# Side-chain swaps in a minibinder against a STAS domain-containing protein

The target is a STAS domain-containing protein from Sphingobacteriaceae.

Target sequence: MEAARITQAQLEEVFSTSAGAVYQSDAERCLYIDFAGKHTKLNFLCLVRLKTAVEKVDIEKMLLDAAAPDLEIISICACEHCFVLDATGILALRELLQGAFVMFKLNHLIKDCLYRLPGSFCI

Starting binder: NPRSEYTRRQLRRYLRIAEELKRRGGEEAREFARALVDVILEQIDLIEEDDDEELADIRRRAEALRQ

Structure prediction before any mutation:
Amino acid sequence: MEAARITQAQLEEVFSTSAGAVYQSDAERCLYIDFAGKHTKLNFLCLVRLKTAVEKVDIEKMLLDAAAPDLEIISICACEHCFVLDATGILALRELLQGAFVMFKLNHLIKDCLYRLPGSFCI
Amino acid sequence: NPRSEYTRRQLRRYLRIAEELKRRGGEEAREFARALVDVILEQIDLIEEDDDEELADIRRRAEALRQ
């Protein structure tokens, strides 16, 4: 079975904004992020690293310091994943990732609830 | 904005689960309900929508469950 067809058939949206989306593939045990015209396959650790790297960017300096570069390079997992973004792009990616991680938290809580409270939880 | 519509649908579903957990009672169910409510409220804070009556309703109901 081709990886592309398996990926589409088993992708589940985790969170999306007007700027992009994060998907989960149970079949491949991986994640995808659609952002800035790129469709990027990551594992969860790389997604955590991406979120951390994006959050470390000093947006105030990018916007207020005339000598600061207009673009930031976000490179993770030994440069396997690289994004080149302006301040607006950093804020948009930050928003997308923050929402995706809250949804991961919600989904884990629901699964834990169903596992630990067996005996017909019907909603 | 079509993307917030999906998130709102998911939040409504999770809120109903939290409400049912609290209604059924028991220490573990109440702990799950409280945890769900806290994270639902966190997600609402990340949604940048002004004057959204649906999100305001979800927030109000979630806060009532936390009491």

All structures and outcomes here are computational predictions of the interface, not measurements.

## Mutant 1: A35F

A35F is predicted to bind far worse than the starting design. In the binder's second helix, A35 rests its methyl group against target L109. With phenylalanine there, no reliable bound arrangement emerges. The rigid ring may be too bulky for the site, though there are no dependable new contacts to confirm this.

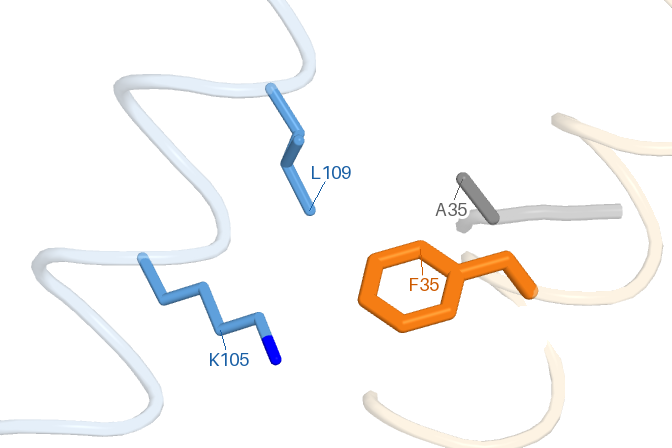
A35F near target K105 and L109, with the old side chain in gray, the new one in orange and target residues in blue. These views use one predicted model apiece and draw its polar contacts as dashes; the description keeps to bonds found in a majority of the models.

## Mutant 2: E42R

The charge reversal E42R underperforms badly in silico. Binder E42, in helix 2, lies against target V102 and forms a salt bridge with target K105. The mutant cannot be placed on the target with confidence, plausibly because arginine turns an attraction to that lysine into a repulsion.

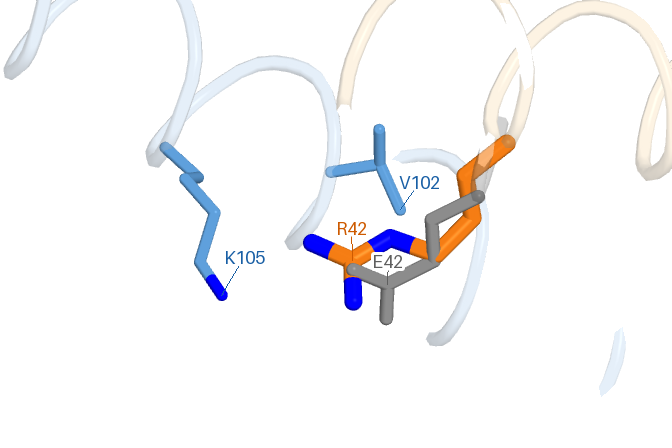
E42R beside target V102 and K105.

## Mutant 3: L11F

With L11F, the binder is predicted to bind much more weakly. Its L11, in helix 1, only grazes target L106, yet the swap leaves no convincing complex. So slight a contact does not explain the loss. The ring might instead disturb the packing of the binder's own helices.

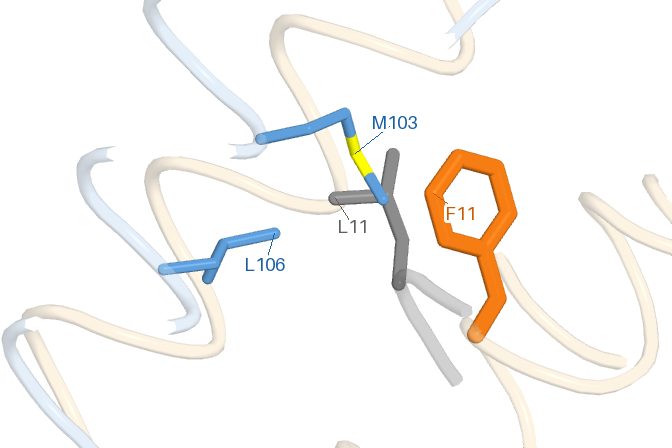
L11F near target M103 and L106.

## Mutant 4: Q43R

Q43R is predicted to bind far worse than the start. From helix 2, binder Q43 hydrogen-bonds to the backbone of target G99 and nestles against V102 and M103. The arginine version has no well-defined binding mode. A neutral amide probably suits this partly nonpolar spot, where a longer, charged side chain would be hard to accommodate.

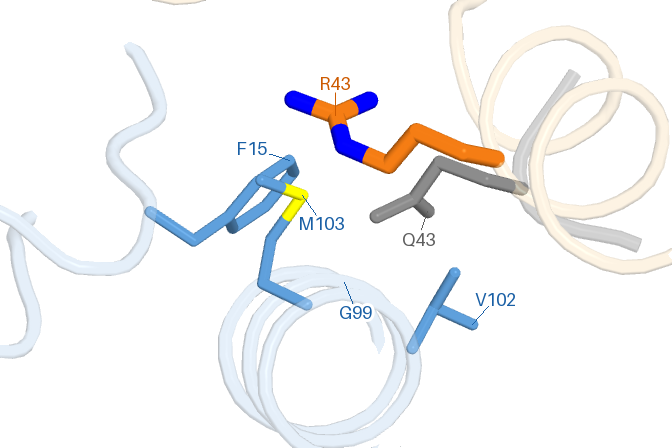
Q43R with target F15, G99, V102 and M103.

## Mutant 5: F32L

F32L underperforms in silico, so the starting design remains the current lead. The ring of binder F32, in helix 2, spreads across target D112, C113, R116 and L117, where a helix gives way to a loop. Leucine keeps C113 and L117 but loses the charged residues. Being hydrophobic seems insufficient here without the reach and flat face of a ring.

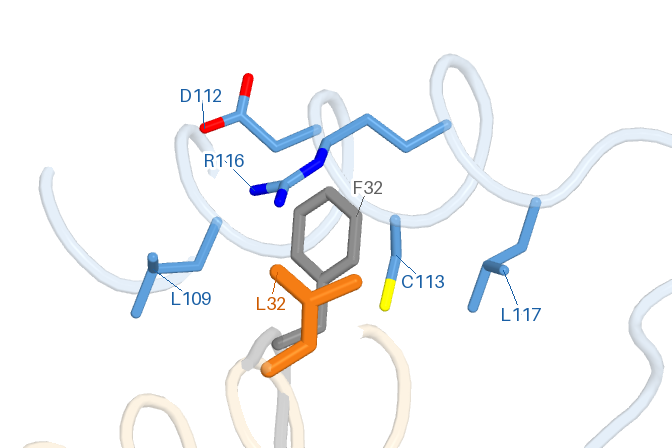
F32L with target L109, D112, C113, R116 and L117.

## Mutant 6: E20Q

E20Q is predicted to bind better and becomes the current lead. Binder E20, in helix 1, touches target F121. Glutamine retains that contact, adds target C122 and hydrogen-bonds to its backbone. Elsewhere, binder R24 gains target L117, while binder I17 loses target I123.

Glutamine is about the size of glutamate, but it is neutral and can donate hydrogen bonds as well as accept them. That may make it a better partner for the backbone of the target's C-terminal loop.

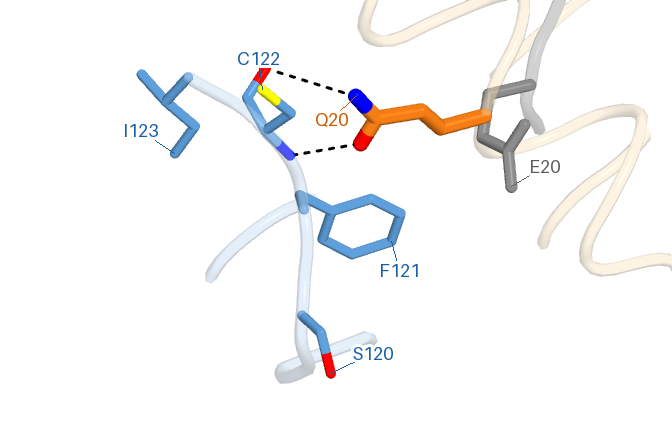
E20Q beside target S120, F121, C122 and I123.

## Mutant 7: A35I

A35I performs on a par with the current lead in silico and is not carried forward. Like alanine, isoleucine leans on target L109, and the only addition is between binder T7 and target M103. Taken with A35F, this suggests that position 35 has room for a moderately larger aliphatic group, though not for a phenyl ring, and gains little from the extra size.

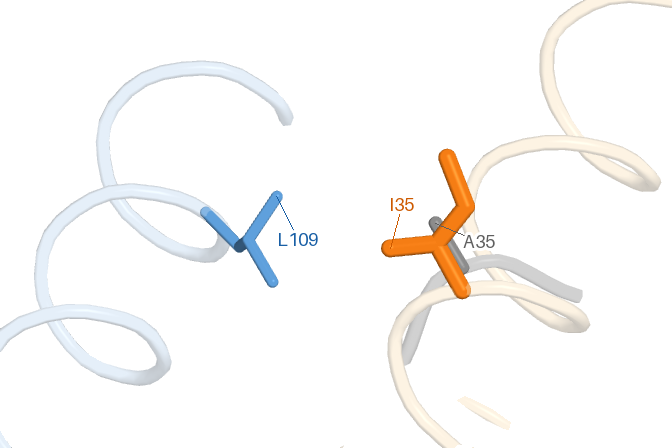
A35I against target L109.

## Mutant 8: A29G

The A29G mutant is predicted to bind more weakly than the current lead. Either residue at this helix 2 position merely brushes target L117. The losses come elsewhere: binder Q20 gives up its hydrogen bond to the target C122 backbone, and binder R24 parts from L117. Glycine favors helices less than alanine does, so it may loosen the scaffold that positions those side chains.

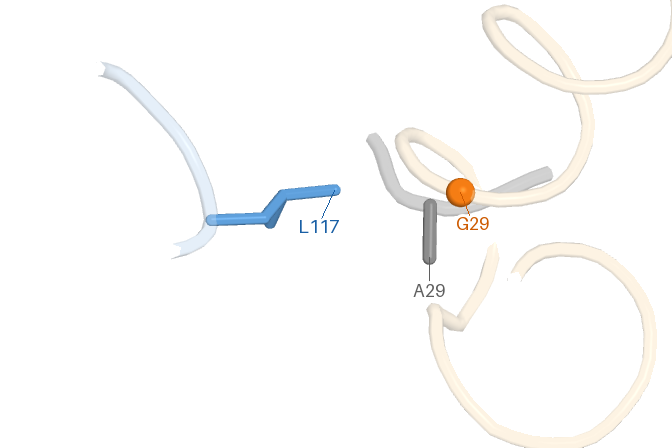
A29G near target L117.

## Mutant 9: Y6V/F32V

Y6V/F32V underperforms by a wide margin in silico. In the starting model, binder Y6 in helix 1 lies against target E13 and hydrogen-bonds to its backbone, while binder F32 covers the patch around target C113 and R116. With valine at both sites, no trustworthy complex is found. Losing aromatic anchors at opposite ends of the interface is a likely cause, but the share of each swap is unknown.

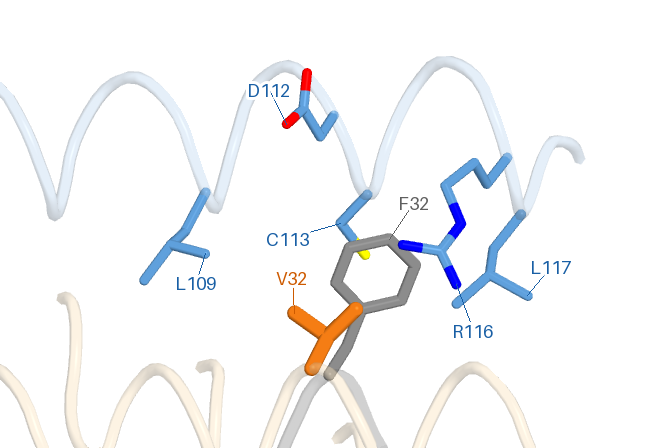
The F32V swap with target L109, D112, C113, R116 and L117.

## Mutant 10: F32Y

F32Y is predicted to bind more tightly, and it joins E20Q in the current lead. Tyrosine preserves the ring's contacts with target D112, C113, R116 and L117 and adds a hydrogen bond to D112. The patch mixes nonpolar surface with charged groups, so a ring tipped with a hydroxyl appears to serve both, whereas leucine covers only part of it.

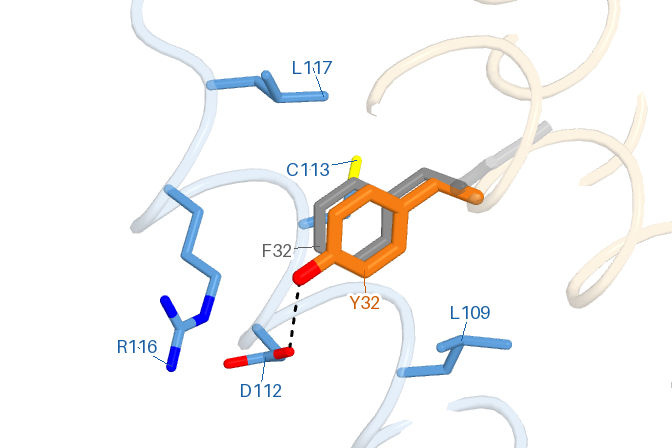
F32Y with target L109, D112, C113, R116 and L117.

## Mutant 11: L36F

Compared with the current lead, L36F is predicted to bind worse. Binder L36, midway along helix 2, meets target L109 and I110. Phenylalanine keeps both and extends to target C113. Binder Q10 also picks up target M103, but binder I40 loses target L106. The larger ring may wedge the neighboring surfaces apart, a reminder that an added contact need not improve the overall fit.

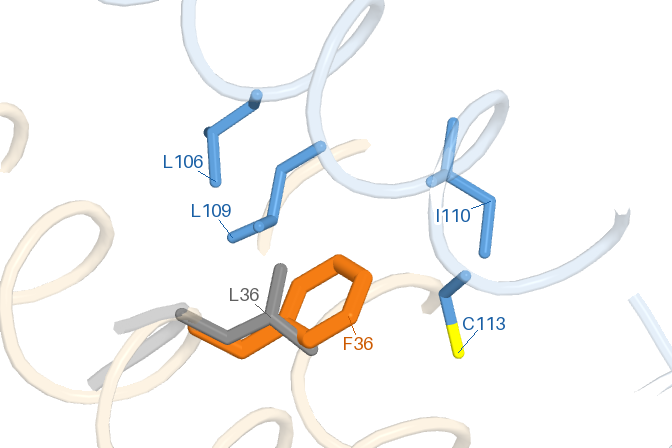
L36F among target L106, L109, I110 and C113.

## Mutant 12: R3H

R3H leaves predicted binding essentially unchanged, and the current lead keeps its arginine. Near the start of helix 1, binder R3 has a backbone hydrogen bond with target S16. Histidine rests on target F15 instead, while binder I17 loses target F121 and binder L46 loses target V102. These changes may offset one another, though the contacts alone do not show why.

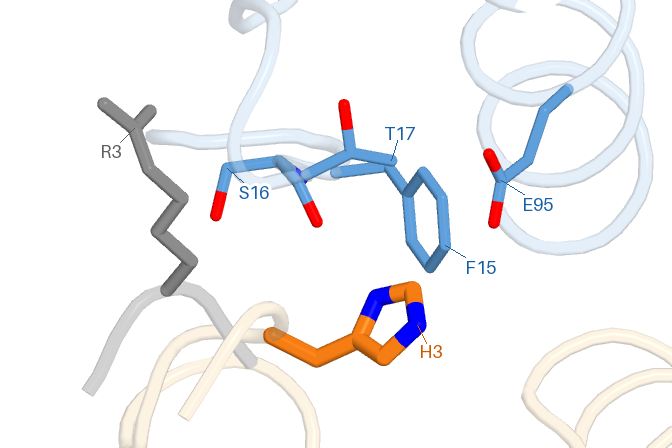
R3H, with the old binder laid onto the new pose, near target F15, S16, T17 and E95.

## Mutant 13: Q20Y

In silico, Q20Y underperforms the current lead. Tyrosine trades glutamine's hold on target F121 and C122 for packing against target S120 and a hydrogen bond to its backbone. Binder L21 also loses F121, and binder I40 loses target L106.

There are gains: binder Y6 and R24 hydrogen-bond to the target's E13 backbone and S120, respectively, and binder Q10 touches target M103. They apparently fail to compensate for a poorer fit around F121 and C122.

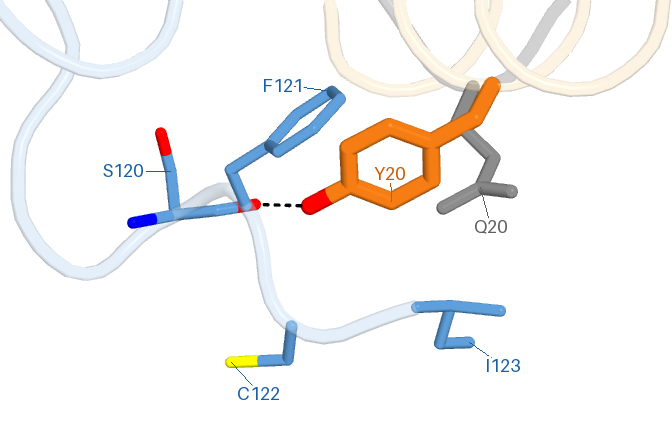
Q20Y beside target S120, F121, C122 and I123.

## Mutant 14: R3Q/I17S

R3Q/I17S is predicted to bind more weakly than the current lead. Binder Q3 retains the backbone hydrogen bond with target S16 and adds contact with T17. Farther along helix 1, binder I17 bridges target I110 and F121, whereas serine reaches only F121.

Binder R13 and I40 lose target I123 and L106, respectively, although binder Y6 gains a hydrogen bond to the target E13 backbone and binder Q10 meets target M103. A small polar residue in a hydrophobic cluster is a plausible liability, but neither swap is tested alone.

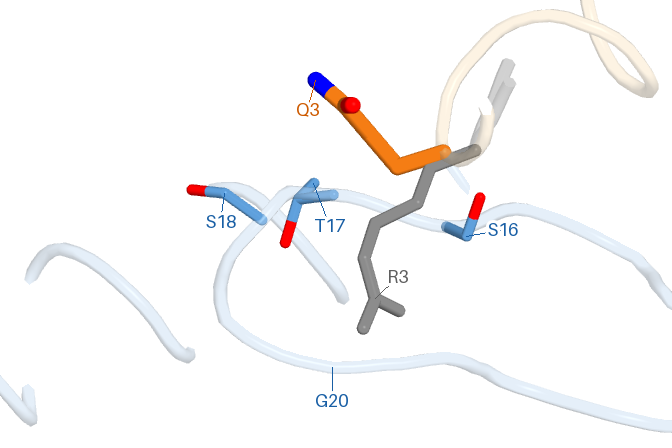
The R3Q swap near target S16, T17, S18 and G20.

## Mutant 15: L46S

L46S is predicted to bind worse and is dropped. Late in helix 2, binder L46 covers target Q98 and V102. Serine scarcely reaches Q98, and binder I40 slips off target L106. This end of the helix seems to need a sizable nonpolar side chain to stay well seated.

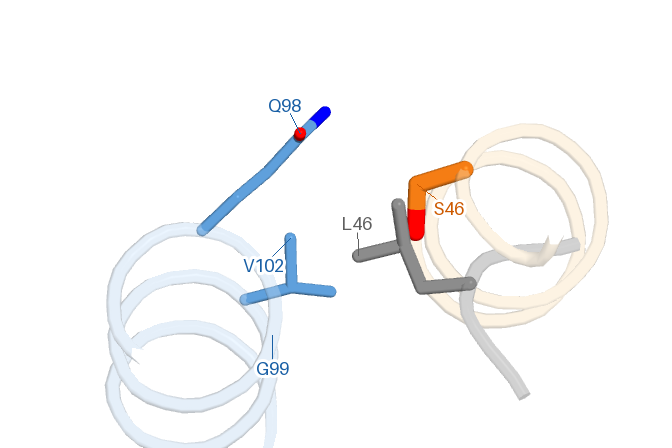
L46S near target Q98, G99 and V102.

## Mutant 16: L36I/E48M

L36I/E48M outperforms the current lead in silico, and both swaps are kept. Binder I36 meets target L109 and I110 just as leucine does, with different branching and none of phenylalanine's added bulk. Binder E48, in a loop, sits near the like-charged target E95, while methionine makes no lasting contact with the target. Relief of repulsion, a subtly better fit at position 36, or both could account for the gain.

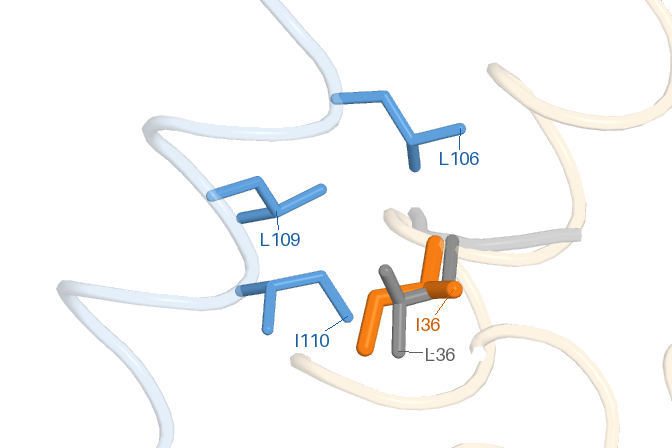
The L36I swap with target L106, L109 and I110.

## The final design

The best design is E20Q/F32Y/L36I/E48M. It is predicted to bind far better than the start, and its interface is modelled with confidence.

Final binder: NPRSEYTRRQLRRYLRIAEQLKRRGGEEAREYARAIVDVILEQIDLIMEDDDEELADIRRRAEALRQ

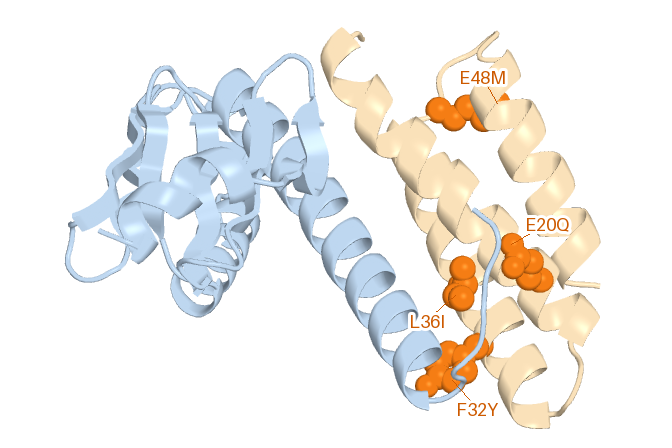
The whole final complex, with the target in pale blue, the binder in pale orange and side chains that differ from the start as orange spheres.

## What this target wants from a binder

The predictions favor a pair of helices presenting a hydrophobic face to target V102, L106, L109 and I110 and to F121 in the terminal loop. Binder Y14, I17, L21, I36, V39, I40 and L46 supply that face, while binder T7 and I47 meet target F15. Size appears to matter: position 36 suits leucine or isoleucine, position 35 accepts alanine or isoleucine, and position 46 prefers leucine to serine.

Around this core, the models favor well-placed polar groups. Binder position 32 does best with tyrosine, whose hydrogen bond goes to target D112 when first introduced and to target R116 in the final model. Glutamines at binder positions 20 and 43 engage the target backbone at C122 and G99, and binder E42 pairs with target K105. A neutral residue at position 48 may help by avoiding repulsion from target E95, though that effect is not isolated.

The predictions argue against phenylalanine at binder positions 11, 35 and 36, arginine at 42 and 43, tyrosine at 20, glycine at 29, and removing the ring at 32. The swaps they favor keep roughly the original size of the side chain while adjusting its charge, branching or hydrogen bonding.